An exposed phenylalanine on one of the target's helices was the landmark of this site, with several binder side chains gathered around its ring. The target was a DUF5655 domain-containing protein from a Candidatus Aminicenantes bacterium, and the binder was an 81-residue minibinder. Nothing here was measured experimentally: all structures and binding effects were computational predictions.

Target sequence: MNRDKWRKILEDCFEKIRLIERCQQETREGFAQFCEFIAEPAFETLEEALKDYGLKIWCKREGTNHLKFEISFPRSKEVQFSYGIYLPPNSIQLKLKLIIRGRQEKNLPFKEWTEPFMPEVSPENILGISKEELMEDILRRYRDFMIEVLTSSE

Starting binder: MTLEQIIEEVLDYKRSMKRAIRKAEEVDEEKVKSSLERYPEFMRKVAKANGKNEEDVKEIEKVVQESIKEIEEEMMKKLNQ

Modelled complex:
Amino acid sequence: MNRDKWRKILEDCFEKIRLIERCQQETREGFAQFCEFIAEPAFETLEEALKDYGLKIWCKREGTNHLKFEISFPRSKEVQFSYGIYLPPNSIQLKLKLIIRGRQEKNLPFKEWTEPFMPEVSPENILGISKEELMEDILRRYRDFMIEVLTSSE
Amino acid sequence: MTLEQIIEEVLDYKRSMKRAIRKAEEVDEEKVKSSLERYPEFMRKVAKANGKNEEDVKEIEKVVQESIKEIEEEMMKKLNQ
């Protein structure tokens, strides 16, 4: 029994490596589906709705793991607010991050913070998020940001 | 989501795809086909995420296939103009 213990450990090691790699691939595919069928359609709907307010919108994929929705200052090409959805590297489940960036004025640096994306939704249920739910979250975050900007003495 | 809400999402996908095809100057046939090939698996995952039973999954898949057929018909109609 002891003479084969190291072989069993070796076999277990590579079985786990293969399992992890499979989960990582499935997770990347899931994020791609989330982007294509949920997030990008939601962004397109918001872009269409917001253009009447003199705002420029950018929807960008940065690599395969980062999708951003950016809103300009009024009548400007400069970004004021960014809502980013990020899949951390080597993820084995859709435990996504939300990266929010914003600034009060064009000449100021962005303030940025990161939090869990929709923490009330378990990773296996991320693809069950509706486009409407995502749109609502983006708009609530933008509203709260703009209220802070417009009422801040800082 | 309820079964009815999931089915409405499939119908919204169908309507959006058909509208995009009708408005395009030239249809990107490869892009449309790629979307149609990947959509059924996506909707199976949506159904699982919402805890739908076997009967509901079969109904969702039926609406997905009917929707895909309509989108393909719209694309073929556009390509023949």

That phenylalanine, Phe37, was contacted by the binder's Tyr13 on helix 1 and Arg38, Tyr39 and Phe42 on helix 2. Arg38 also formed a salt bridge with target Glu36, and Lys45 hydrogen-bonded to target Gln33. Binder Ala49 lay against target Asn125, and Met1 against target Ser130. Each candidate was built from, and compared with, the best design so far, called the parent.

## Candidate 1: positions 38, 41 and 42

The predicted consequence of Arg38→Asn, Glu41→Gln and Phe42→Val was preserved binding. Asn38 still met target Phe37 but lost the Glu36 salt bridge, and the smaller Val42 no longer reached target Ile38. New hydrogen bonds, from binder Gln41 to Gln33 and Ser35 to Glu36, may have compensated. The parent stayed.

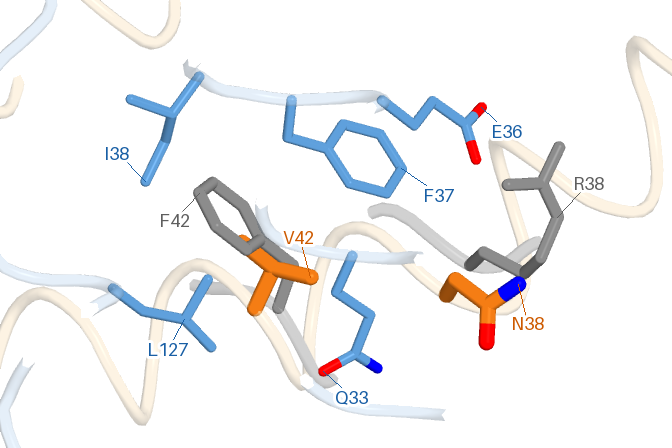
Phe42→Val and Arg38→Asn near target Gln33, Glu36, Phe37 and Ile38, with old side chains gray, new ones orange and target residues blue. Throughout, dashed lines are the polar contacts of just the one model drawn; the text goes by what most predictions agree on, which may be fewer bonds.

## Candidate 2: position 69

Lys69→Ala was probably indistinguishable from the parent in modelled binding. Neither side chain at this helix 3 position made lasting contact with the target, and the replacement was not kept.

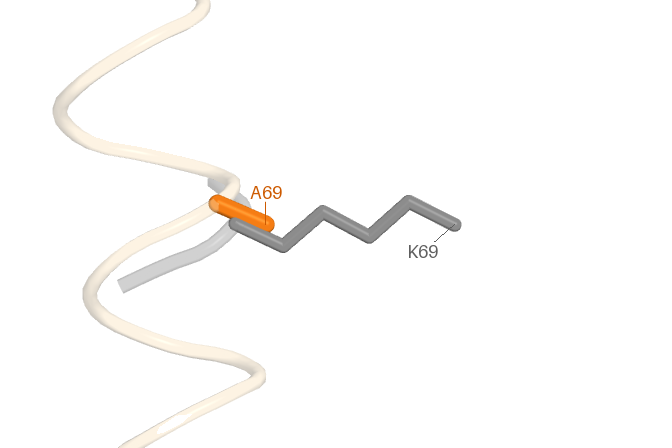
Lys69→Ala, with no target residue close enough to draw.

## Candidate 3: positions 41 and 42

With Glu41→Met and Phe42→Glu, the binder was predicted to bind far less tightly. No reliable bound arrangement emerged. Phe42 had covered target Gln33, Phe37 and Ile38, so burying a charge on that largely greasy patch was a plausible cause, though Met41 could have contributed. Both were dropped.

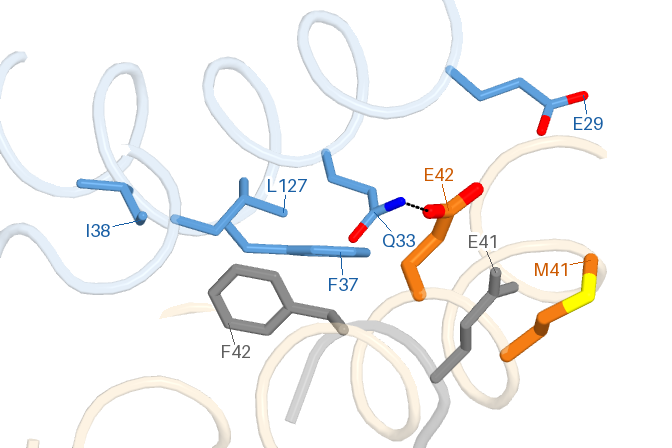
Phe42→Glu and Glu41→Met near target Gln33, Phe37 and Ile38.

## Candidate 4: position 38

Once the binder acquired Arg38→Gly, the modelled complex was less stable. Glycine lost the salt bridge to target Glu36 and only brushed Gln33 and Phe37. It also tends to destabilize helices, so several costs may have combined. Arg38 stayed.

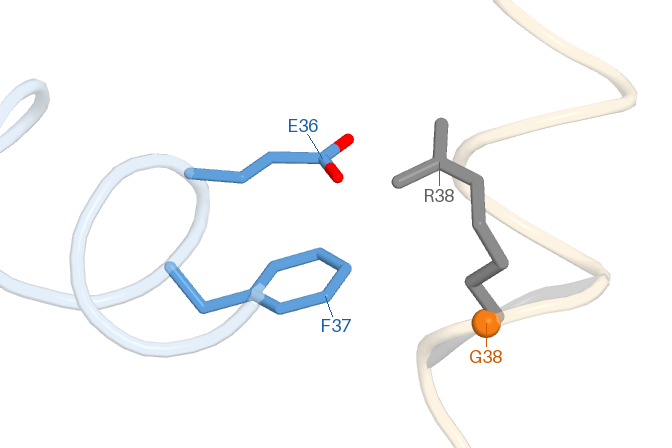
Arg38→Gly beside target Glu36 and Phe37.

## Candidate 5: position 35

Adding Ser35→Arg was expected to make binding much weaker. The helix 2 serine had just grazed target Glu36 and Phe37, and the arginine version could not be placed on the target with confidence. A nearby acid might seem to invite arginine, but there may have been too little room. It was discarded.

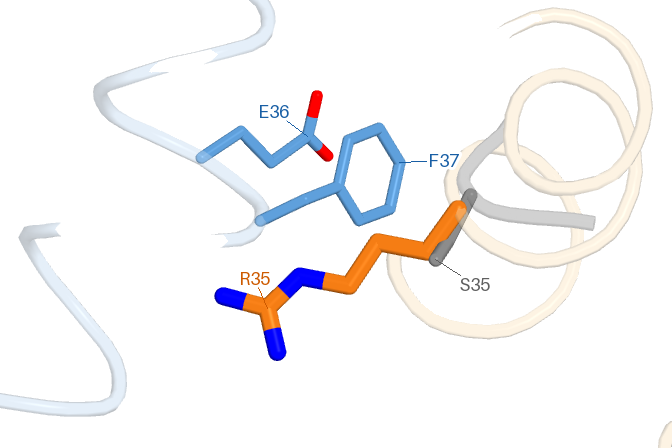
Ser35→Arg beside target Glu36 and Phe37.

## Candidate 6: positions 9, 39 and 45

Glu9→Gln, Tyr39→Trp and Lys45→Arg together weakened predicted binding. Trp39 still rested on target Phe37, Arg45 retained lysine's contacts with Gln33 and Leu127, and Gln9 made only glancing contact. Elsewhere, binder Met1 and Tyr13 gained packing, but Ala49 left target Asn125 and binder Asp12 approached the like-charged target Glu132. The fit may have shifted unfavorably, with no single replacement clearly responsible. None was kept.

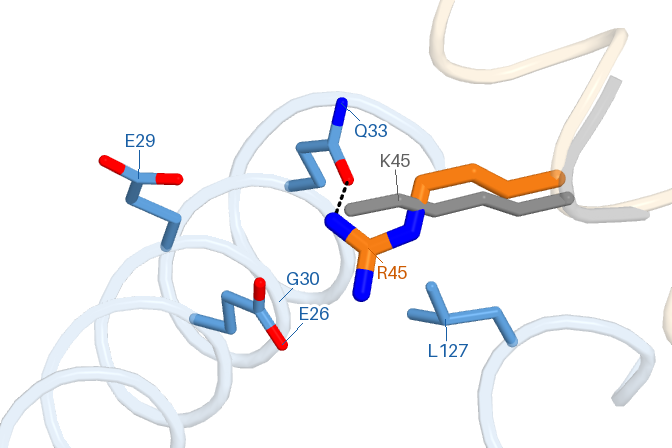
Lys45→Arg near target Glu29, Gln33 and Leu127.

## Candidate 7: positions 35 and 61

Ser35→Lys with Glu61→Asp came out as probably looser than the parent in the predictions. Lys35 only skimmed target Glu36 and Phe37, forming no salt bridge, and binder Ala49 lost its Asn125 contact. Position 61, on helix 3, stayed clear of the target. The pair was dropped, a second hint that long basic side chains fitted poorly at 35.

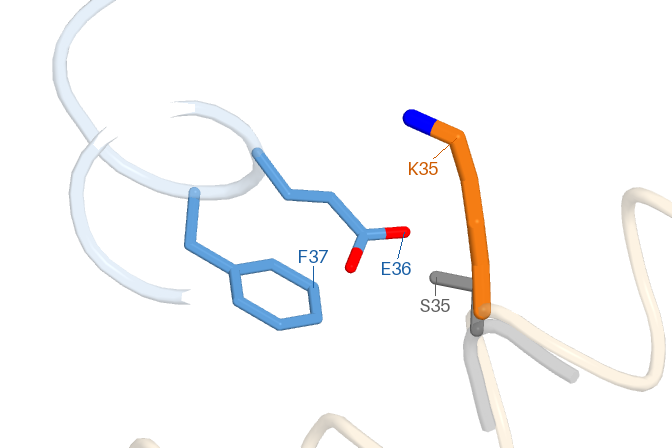
Ser35→Lys beside target Glu36 and Phe37.

## Candidate 8: positions 1 and 9

With Met1→Phe and Glu9→Met, the modelled binder held the target far less tightly. The terminal residue traded target Ser130 for Gly128, Met9 lost glutamate's faint contact with Ser130 and Lys131, and binder Ala49 again left Asn125. These modest changes did not explain so large a drop. The parent stayed.

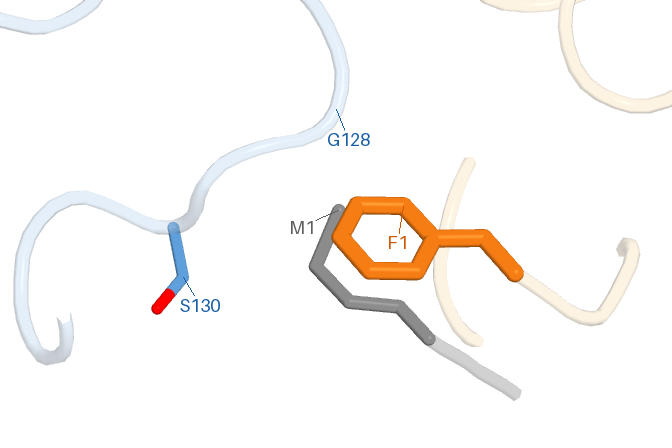
Met1→Phe near target Gly128 and Ser130.

## Candidate 9: positions 9 and 38

Given Glu9→Met and Arg38→Leu, the complex was computed to be less stable. Leucine kept contact with target Phe37 but could not pair with Glu36. Met9 merely grazed target Phe37 and Ile38, and the binder's Ala49 came away from Asn125. Neither replacement was retained.

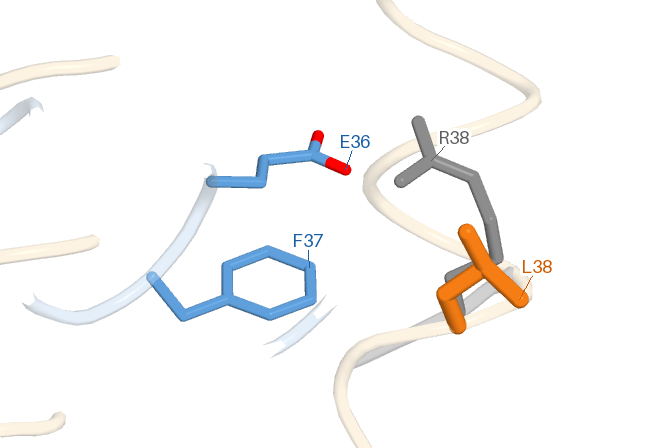
Arg38→Leu, one of this candidate's replacements, beside target Glu36 and Phe37.

## Candidate 10: position 38

Adding Arg38→Leu alone was expected to make binding weaker. Packing on target Phe37 survived while the Glu36 salt bridge disappeared, suggesting that arginine's charge mattered as well as its bulk. Asparagine had been tolerated here, but only alongside other replacements and new hydrogen bonds. Arg38 stayed.

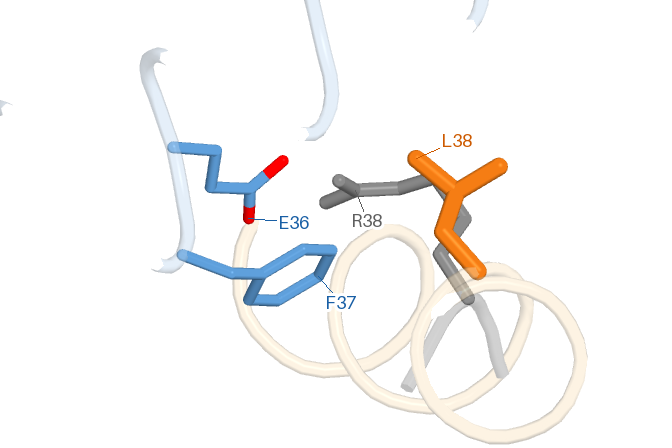
Arg38→Leu alone, beside target Glu36 and Phe37.

## Candidate 11: position 49

The predicted consequence of Ala49→Ile was stronger binding. Alanine had reached only target Asn125, whereas isoleucine also lay against Leu127 and Gly128. The larger nonpolar side chain probably filled space that a methyl group had left open. This candidate became the parent.

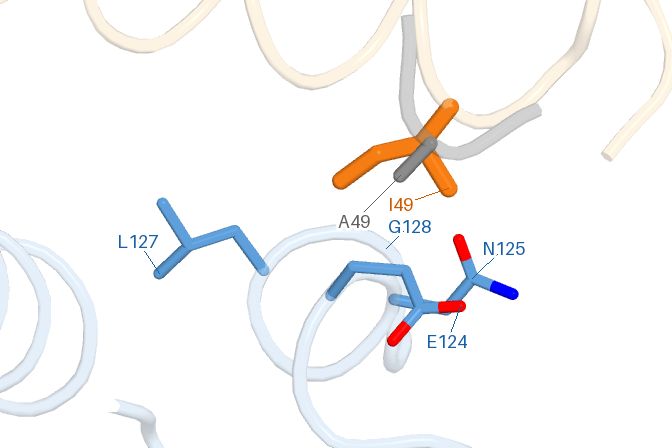
Ala49→Ile near target Asn125, Leu127 and Gly128.

## Candidate 12: positions 23 and 50

Lys23→Arg with Asn50→Phe was flagged as probably tighter than the parent in modelled binding. Asn50 had made no stable contact, but Phe50 settled on target Gly128, where the lack of a side chain can let a ring approach the backbone. Position 23, on helix 1, stayed off the target. Phe50 was thus the likelier contributor, though it was not tested alone. Both were carried forward.

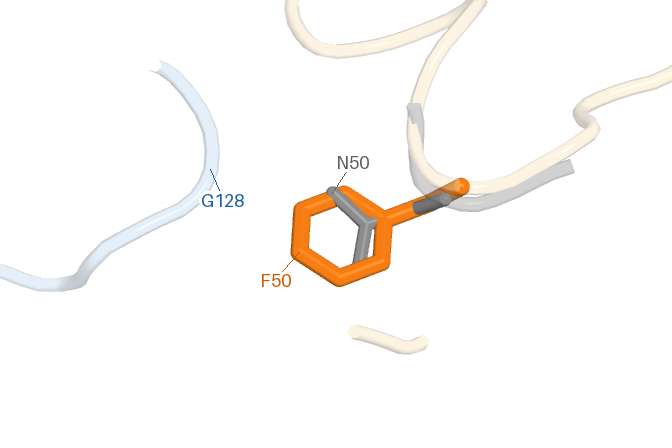
Asn50→Phe beside target Gly128.

## Candidate 13: positions 9, 41 and 49

With Glu9→Asp, Glu41→His and Ile49→Thr, predicted binding was far weaker. The smaller, more polar Thr49 gave up target Asn125, Leu127 and Gly128 for a slight touch on Glu124, and binder Lys45 lost its packing on Gln33. His41, like glutamate, hardly met Gln33. There were gains: Asp9 avoided Glu9's proximity to target Glu132, binder Asp12 paired with target Lys131, and Met1 and Phe50 picked up contacts. The lost helix 2 packing presumably outweighed them, and the parent stayed.

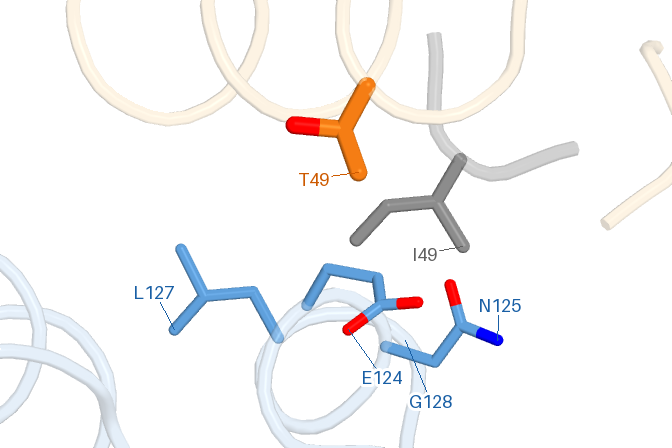
Ile49→Thr near target Glu124, Asn125, Leu127 and Gly128.

## Candidate 14: positions 1, 13 and 41

Once the binder acquired Met1→Arg, Tyr13→Phe and Glu41→Asp, the modelled complex was more stable. Met1 had no persistent contact in this parent, whereas Arg1 hydrogen-bonded to the backbone of target Gly128. Asp41 turned a marginal contact with Gln33 into a hydrogen bond, and Phe13 stayed on Phe37 without needing tyrosine's hydroxyl. Binder Ser35 also bonded to Glu36, and Glu9 no longer sat near Glu132. The credit could not be divided, and all three went into the new parent.

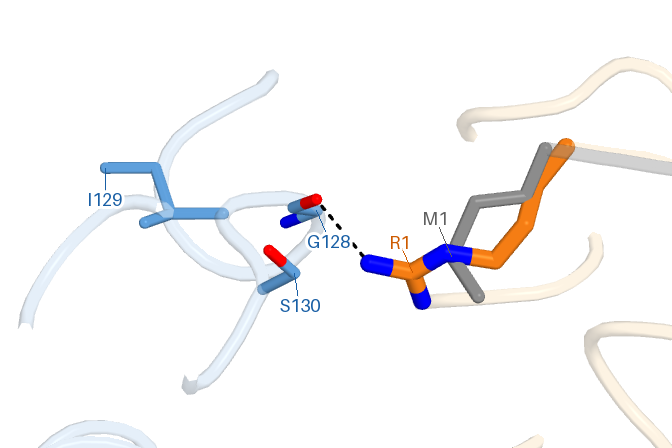
Met1→Arg near target Gly128, Ile129 and Ser130.

## Candidate 15: positions 38, 39 and 49

Adding Arg38→Lys, Tyr39→Thr and Ile49→Asn was expected to make binding much weaker. No dependable complex was obtained. In the parent, Arg38 bridged target Glu29 and Glu36, Tyr39 leaned on Phe37, and Ile49 covered the Leu127 patch. Lysine kept the charge but lacked arginine's broad hydrogen-bonding head, while the other replacements removed nonpolar surface. Any of these could have mattered, and all were dropped.

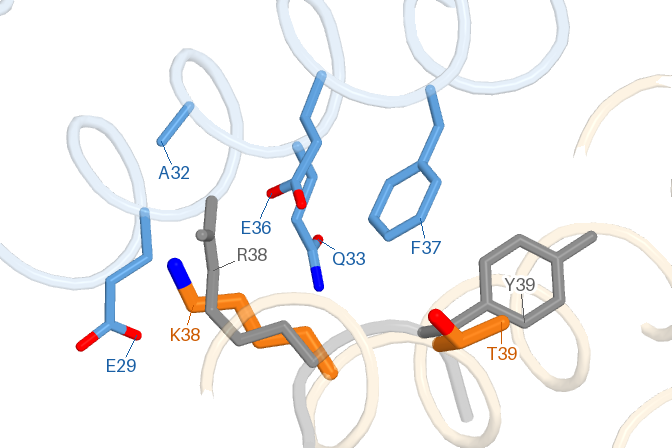
Arg38→Lys and Tyr39→Thr near target Glu29, Glu36 and Phe37.

## Candidate 16: positions 6, 16 and 56

Ile6→Val, Ser16→Glu and Asp56→Glu left predicted binding essentially unchanged. These positions, on helices 1 and 3, had no lasting target contact before or after. The parent stayed.

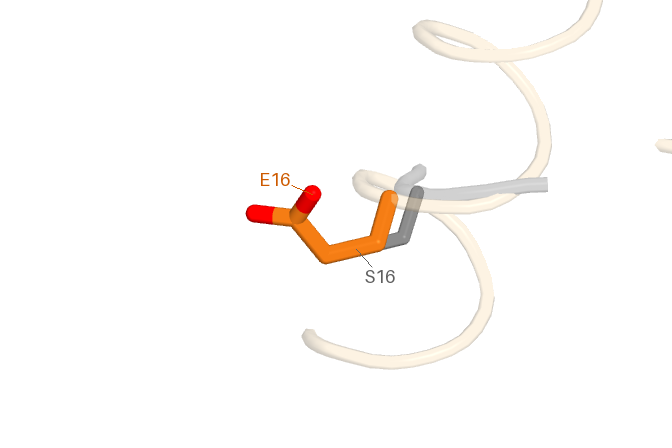
Ser16→Glu, with no target residue close enough to draw.

## Candidate 17: position 19

Arg19→Lys was probably indistinguishable from the parent in computed binding. This helix 1 replacement conserved the charge, and neither side chain engaged the target. It was not kept.

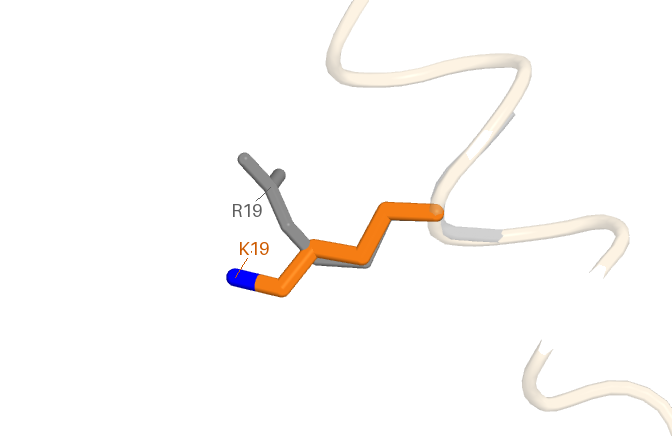
Arg19→Lys, with no target residue close enough to draw.

## The resulting design

Candidate 14 was the best overall, with a confidently modelled interface and far better predicted binding than the start. It carried Met1→Arg, Tyr13→Phe, Lys23→Arg, Glu41→Asp, Ala49→Ile and Asn50→Phe.

Final binder: RTLEQIIEEVLDFKRSMKRAIRRAEEVDEEKVKSSLERYPDFMRKVAKIFGKNEEDVKEIEKVVQESIKEIEEEMMKKLNQ

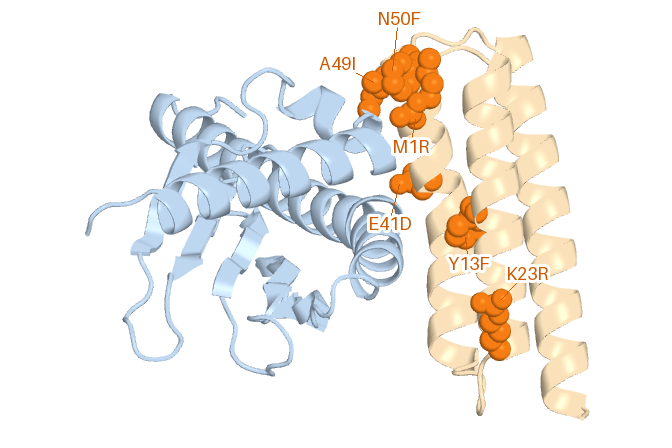
The whole final complex, with the target pale blue, the binder pale orange and side chains that differ from the start as orange spheres.

## What the target wanted

The predictions favored a binder whose helix 2 carried most of the interface. Aromatic side chains at binder positions 13, 39 and 42 surrounded target Phe37, and Arg38 packed there while pairing with Glu29 and Glu36. The clearest single gain came from the larger nonpolar Ile49 against target Asn125, Leu127 and Gly128, with Phe50 extending that patch. The favored design also had hydrogen bonds from a small Ser35 to Glu36, from Asp41 and Lys45 to Gln33, and from Arg1 to the Gly128 backbone, though their separate contributions were untested.

The predictions disfavored glycine or leucine at binder position 38 and long basic side chains at 35. Charge at 42, polar residues at 49 and methionine at 9 also looked worth avoiding, although each appeared only in combinations. Candidates that changed only positions away from the interface made no appreciable predicted difference.